# Nanobody mutations at the surface of a lumazine-binding protein

The target is a lumazine-binding protein from Alphaproteobacteria, or possibly one domain of it. Its site spans a helix, neighbouring strands and loops, mixing acidic side chains with nonpolar surface.

Target sequence: MTTSEHIAALTALVETYVMAMTRGDRPALERIFFGKASEVGHYEGELLWNSRDAFIAMCEDAADAETDPFWAISSVSVQGDIAMLHVENDWAGMRFDDFLTVLLHEGSWRIVSKVYRIR

Starting nanobody (VHH): EVQVVESGGGLVQPGGSLRLSCAASGFSLGSKRVLMGWYRQAPGNQHERVAIIPPMGYTIYPDSVKGRFTISRDNAKNTGYLQMNSLKSEDTAVYYCATLILRDGEDADKYWGQGTQVTVSS

Nothing here is measured: all structures and binding outcomes are computed predictions. Residues are numbered sequentially along each chain, not by an antibody scheme. Every mutation is in the binder, and each mutant is compared with the parent, the best design so far.

## 1. G105->I + D107->R

Would G105->I + D107->R disrupt binding? Yes, binding is predicted to weaken. In the parent's CDR3, G105 forms a backbone hydrogen bond with target W49, while D107 bonds to target S51 near the like-charged D53. The mutant has no reliable pose, and neither mutation can be blamed individually.

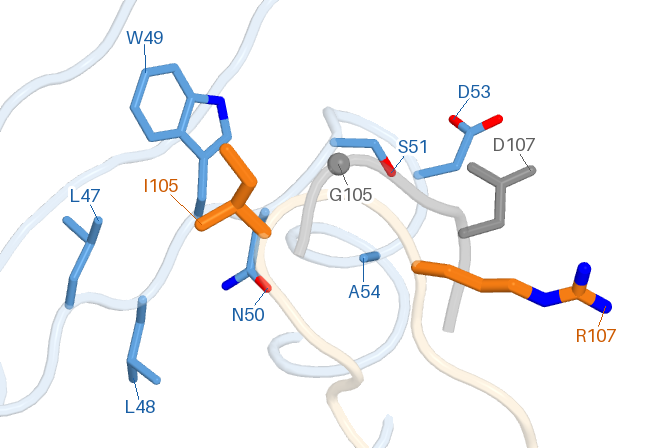
G105->I + D107->R on the parent's pose near target W49, S51 and D53, with old side chains gray, new ones orange and target residues blue. Throughout, dashed lines are the polar contacts of just the one model drawn; the text counts only contacts that most of the models share.

## 2. M56->F + L102->Q

Does M56->F + L102->Q tend to improve or spoil binding? It tends to spoil predicted binding. M56 in CDR2 rests against target Y43 and M94, and L102 in CDR3 against target M58. A rigid ring or a polar amide could upset these nonpolar contacts, but the mutant's placement is too uncertain to tell.

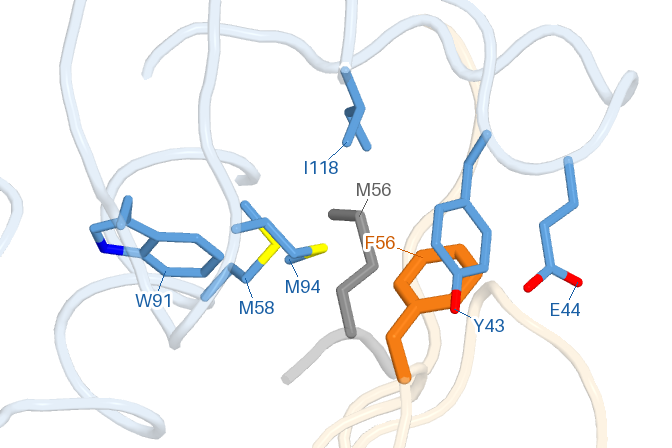
M56->F overlaid on the parent's pose, with target Y43, M58, W91 and M94.

## 3. M56->F + K110->N

Would one expect M56->F + K110->N to bind less well than the parent? Yes, weaker binding is expected. Besides replacing the flexible M56, this mutant removes the CDR3 charge that pairs with target D61. No dependable pose emerges, and phenylalanine's own effect remains unknown because it again comes with a second mutation.

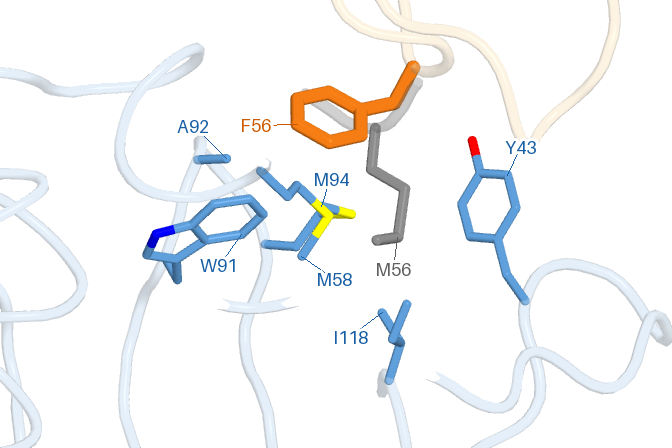
M56->F overlaid on the parent's pose, with target Y43, W91, A92 and M94.

## 4. R33->A

Would R33->A disrupt binding? Yes, modelled binding suffers. R33 in CDR1 forms a salt bridge with target E46, hydrogen-bonds to the backbone of target L47 and lies against target L48. Alanine has neither the charge nor the reach, which probably explains the loss, although the mutant's pose is unresolved.

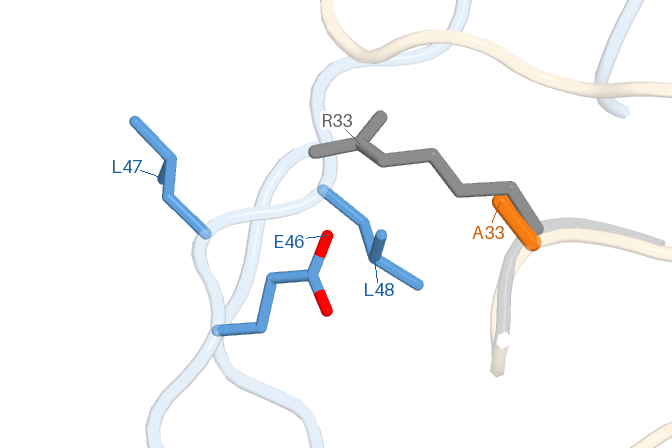
R33->A on the parent's pose, beside target E46, L47 and L48.

## 5. A108->I

Is A108->I likely to improve binding or spoil it? It is predicted to spoil it. A108 in CDR3 sets its methyl group against A54 on the target helix. A branched side chain may be too bulky there, though no trustworthy pose confirms a clash.

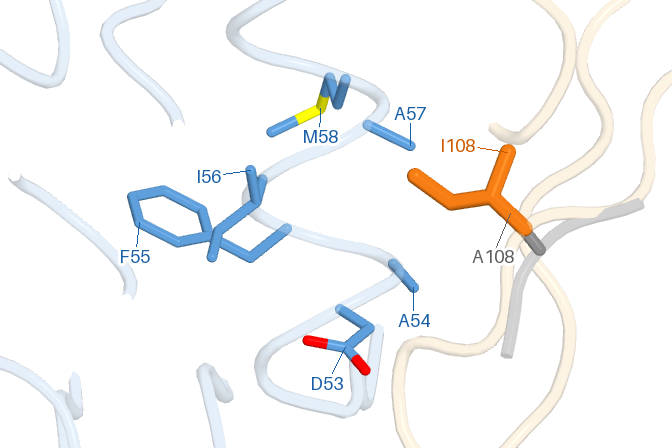
A108->I on the parent's pose, beside target D53, A54 and A57.

## 6. G105->F

Should the G105->F mutant bind less well than the parent? No, comparable binding is expected. F105 keeps glycine's backbone hydrogen bond with target W49 and adds packing against that residue. The position appears to have room for a ring, but the extra contact brings no clear benefit, so the parent keeps glycine.

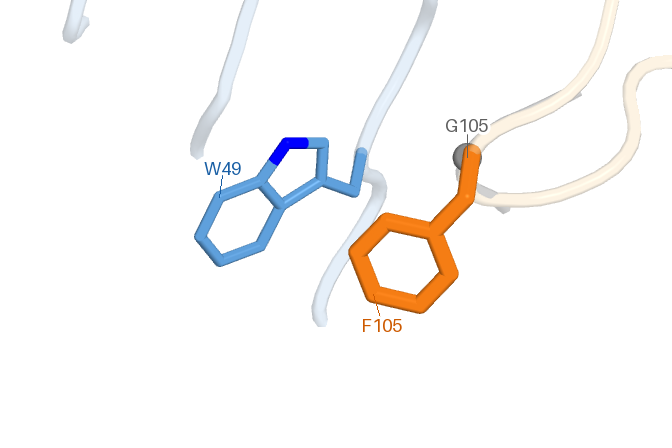
G105->F beside target W49.

## 7. L100->Y

Would L100->Y disrupt binding? Yes, computed binding is poorer. L100 in CDR3 touches A57 on the target helix. Tyrosine is longer and ends in a polar hydroxyl, so it may fit this spot badly; the mutant cannot be placed with confidence.

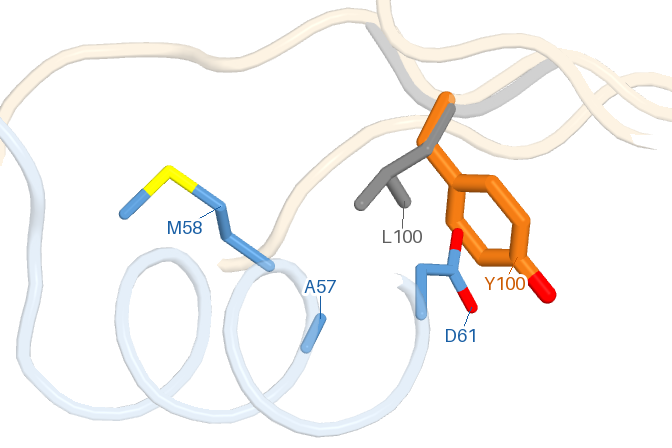
L100->Y overlaid on the parent's pose, with target A57, M58 and D61.

## 8. A108->D

Does A108->D tend to help or harm binding? It tends to harm it in the prediction. Aspartate replaces the methyl touching target A54 with a negative charge, plausibly near target D53. Its contacts are uncertain, but this result and the isoleucine one suggest that the position suits a small, uncharged residue.

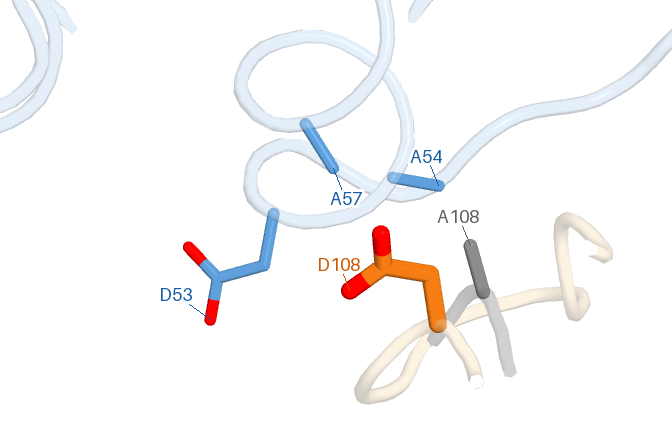
A108->D with target D53, A54 and A57.

## 9. K32->P

Would one anticipate weaker binding from K32->P? No, far better binding is predicted, and this mutant becomes the parent. K32 in CDR1 lies against target Y43 and E44, forming a salt bridge with the latter. Proline gives up the bridge, still touches both residues and adds target E46.

In CDR2, P55 gains packing against target Y43, and M56 against target E44 and I118. Proline restricts the backbone, so it may hold CDR1 in a shape that seats both loops better.

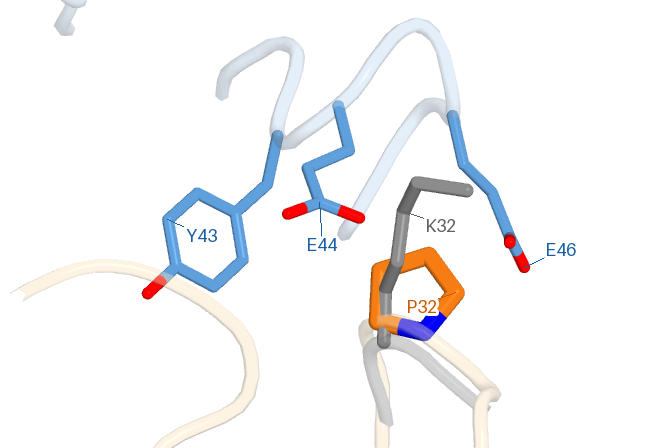
K32->P with target Y43, E44 and E46.

## 10. D107->P

Would D107->P disrupt binding? No, it enhances predicted binding and is carried forward alongside P32. In the parent, D107 sits close to target D53, another negative charge. Proline only grazes target S51 and A54, while framework R49 gains contact with target A63. The benefit may come from relieving repulsion or stiffening CDR3.

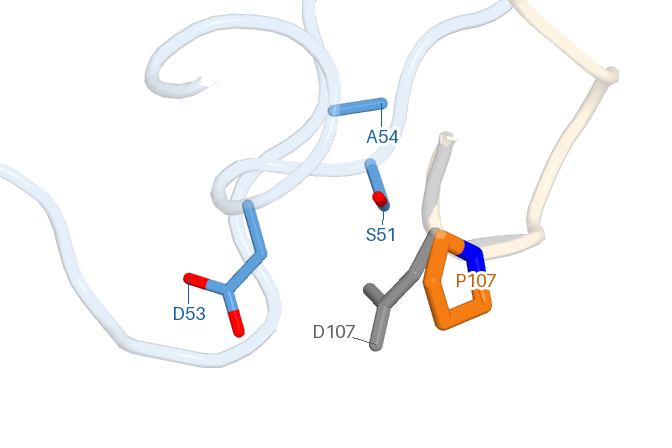
D107->P with target S51, D53 and A54.

## 11. L100->N

Does L100->N improve or spoil binding? It is predicted to spoil it severely. In the current parent, L100 nestles against target A57, M58 and D61. Asparagine is similar in size but polar, and yields no convincing pose. Taken with tyrosine, this suggests that both leucine's shape and its nonpolar character matter.

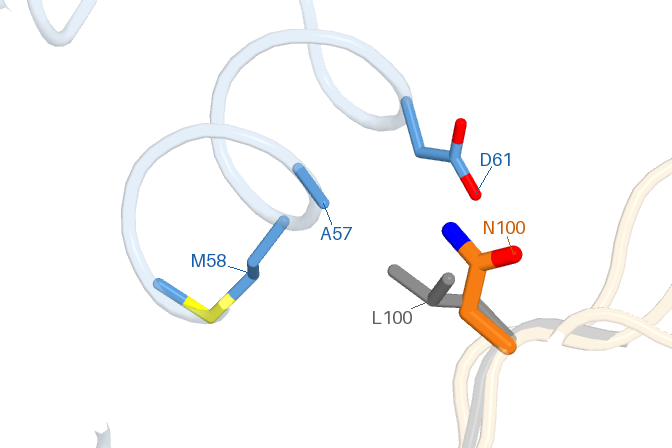
L100->N on the parent's pose, beside target A57, M58 and D61.

## 12. Y58->E

Would one expect Y58->E to bind less well than the parent? Yes, much weaker binding is expected. Binder Y58 in CDR2 hydrogen-bonds to target D64, shares a backbone hydrogen bond with target A92, and covers target A92 and G93. Glutamate removes the ring and could repel target D64, although the mutant's position is unsettled.

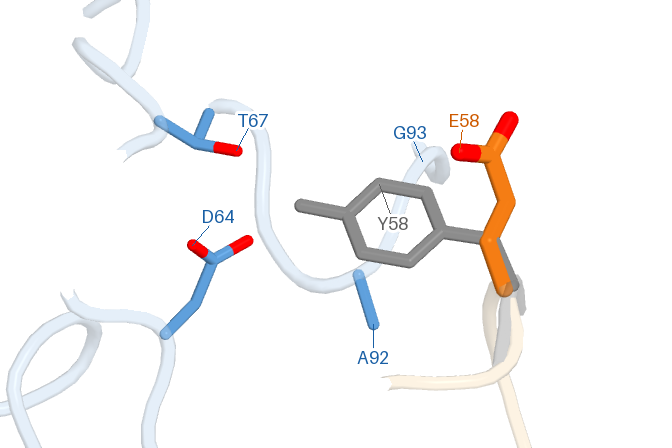
Y58->E overlaid on the parent's pose, with target D64, T67, A92 and G93.

## 13. P32->L + K110->Y

Would P32->L + K110->Y disrupt binding? Yes, predicted binding falls sharply. Leucine replaces the rigid proline lying against target Y43 and E46, and tyrosine cannot keep lysine's salt bridge with target D61. Either loss could matter, but they come together, and the mutant's contacts cannot be read reliably.

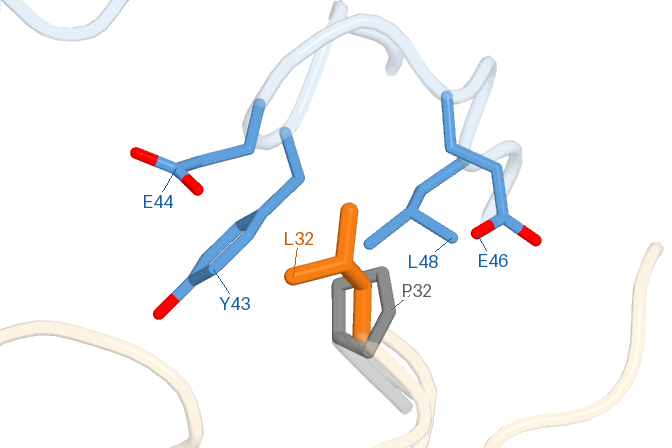
P32->L with target Y43, E44, E46 and L48.

## 14. Y58->A

Is Y58->A likely to strengthen or weaken binding? It weakens modelled binding. Alanine loses the hydrogen bond to target D64 and only brushes target A92. The penalty is smaller than with glutamate, consistent with one cost for losing tyrosine's contacts and another for adding a negative charge.

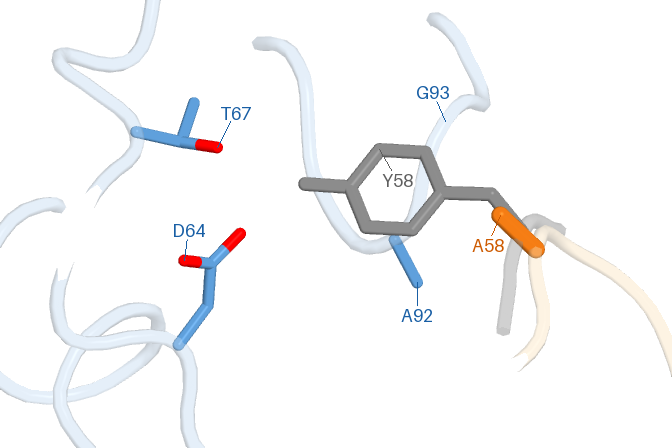
Y58->A with target D64, T67, A92 and G93.

## 15. D104->W

Should D104->W bind less well than the parent? Yes, far weaker binding is predicted. D104 in CDR3 hydrogen-bonds to the backbone of target W49 and rests against that residue. Bulky tryptophan probably cannot reproduce this compact polar contact with the strand, and the mutant finds no well-defined pose.

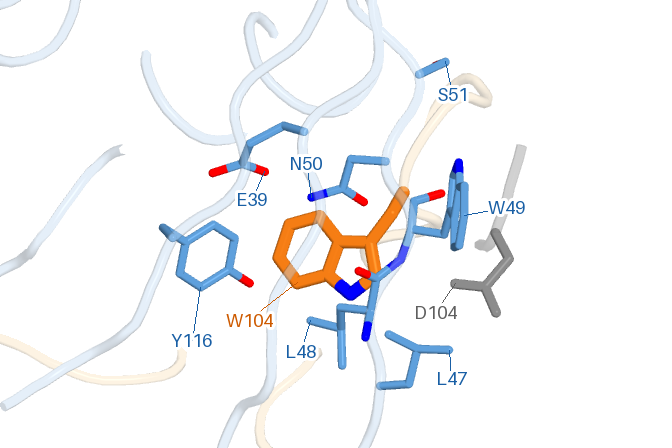
D104->W on the parent's pose, beside target L48, W49 and N50.

## 16. M56->Y + L100->T

Would M56->Y + L100->T disrupt binding? Yes, computed binding is far worse. Y56 keeps contact with target Y43 and M94, loses target I118 and adds target M58, W91 and F96. T100 trades leucine's packing along the helix for a hydrogen bond to target D61, which binder L35 now also touches.

The added contacts do not translate into a better result. Losing leucine would fit the other outcomes at position 100, but this pair does not isolate it.

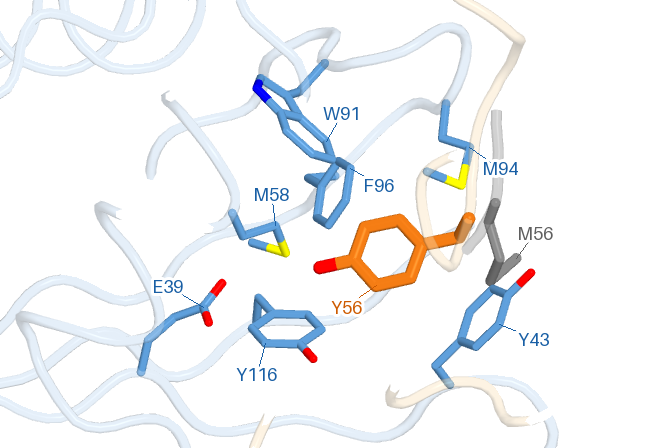
M56->Y with target Y43, M58, W91, M94 and F96.

## 17. P54->L + P55->W

Does P54->L + P55->W tend to improve or spoil binding? It tends to improve predicted binding, and both CDR2 mutations are kept. Binder P54 has no steady contact, whereas L54 reaches target A62 and W91. W55 retains proline's contact with target Y43 and extends to target M58 and W91.

Framework R49 loses its packing against target A63. Fuller coverage of the nonpolar patch probably outweighs that, with the credit belonging to the pair.

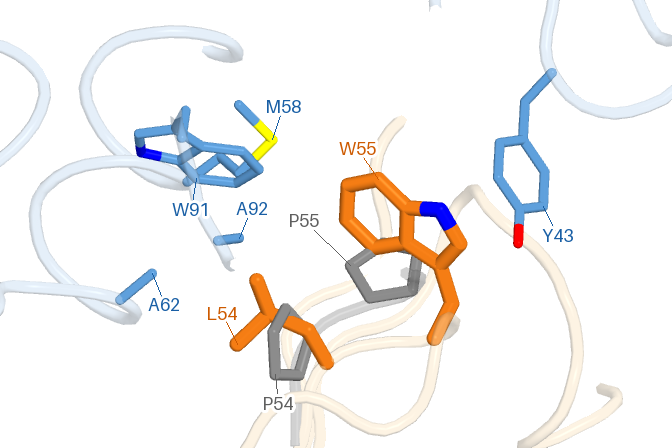
P54->L + P55->W with target Y43, M58, A62 and W91.

## What this target wants from a binder

The best design of the series carries K32->P + P54->L + P55->W + D107->P. It is predicted to bind far better than the start, with a confidently modelled interface.

Final sequence: EVQVVESGGGLVQPGGSLRLSCAASGFSLGSPRVLMGWYRQAPGNQHERVAIILWMGYTIYPDSVKGRFTISRDNAKNTGYLQMNSLKSEDTAVYYCATLILRDGEPADKYWGQGTQVTVSS

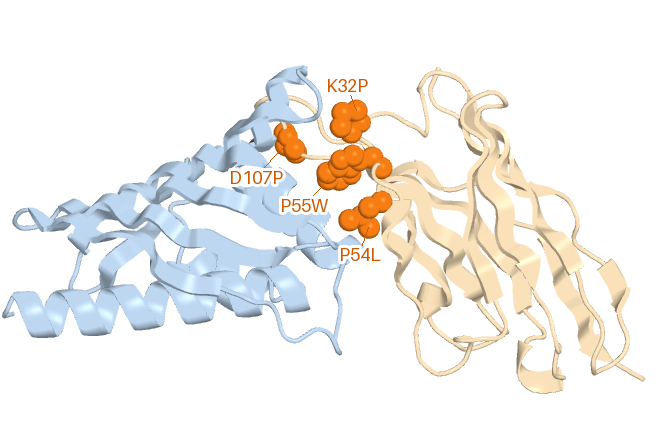
The whole final complex, with the target pale blue, the binder pale orange and side chains that differ from the start as orange spheres.

In CDR1, the predictions favor proline at 32 against target Y43, and arginine at 33 to pair with target E46. In CDR2, they favor the large hydrophobic pair L54 and W55 over target Y43, M58, A62 and W91, with M56 retained alongside. Binder position 58 is best served by tyrosine, which covers target A92 and G93 and bonds to target D64.

In CDR3, the favored design lines the target helix with nonpolar L100 and L102 and a small A108, while K110 pairs with target D61. Binder D104 and the backbone at 105 hold target W49, and proline is preferred to aspartate at 107, near target D53. Support for binder M56, L102 and K110 is less direct, since they change only in pairs.

The predictions argue against stripping the side chain at binder position 33 or 58, putting an acid at 58 or 108, adding bulk at 100, 104 or 108, and making 100 polar.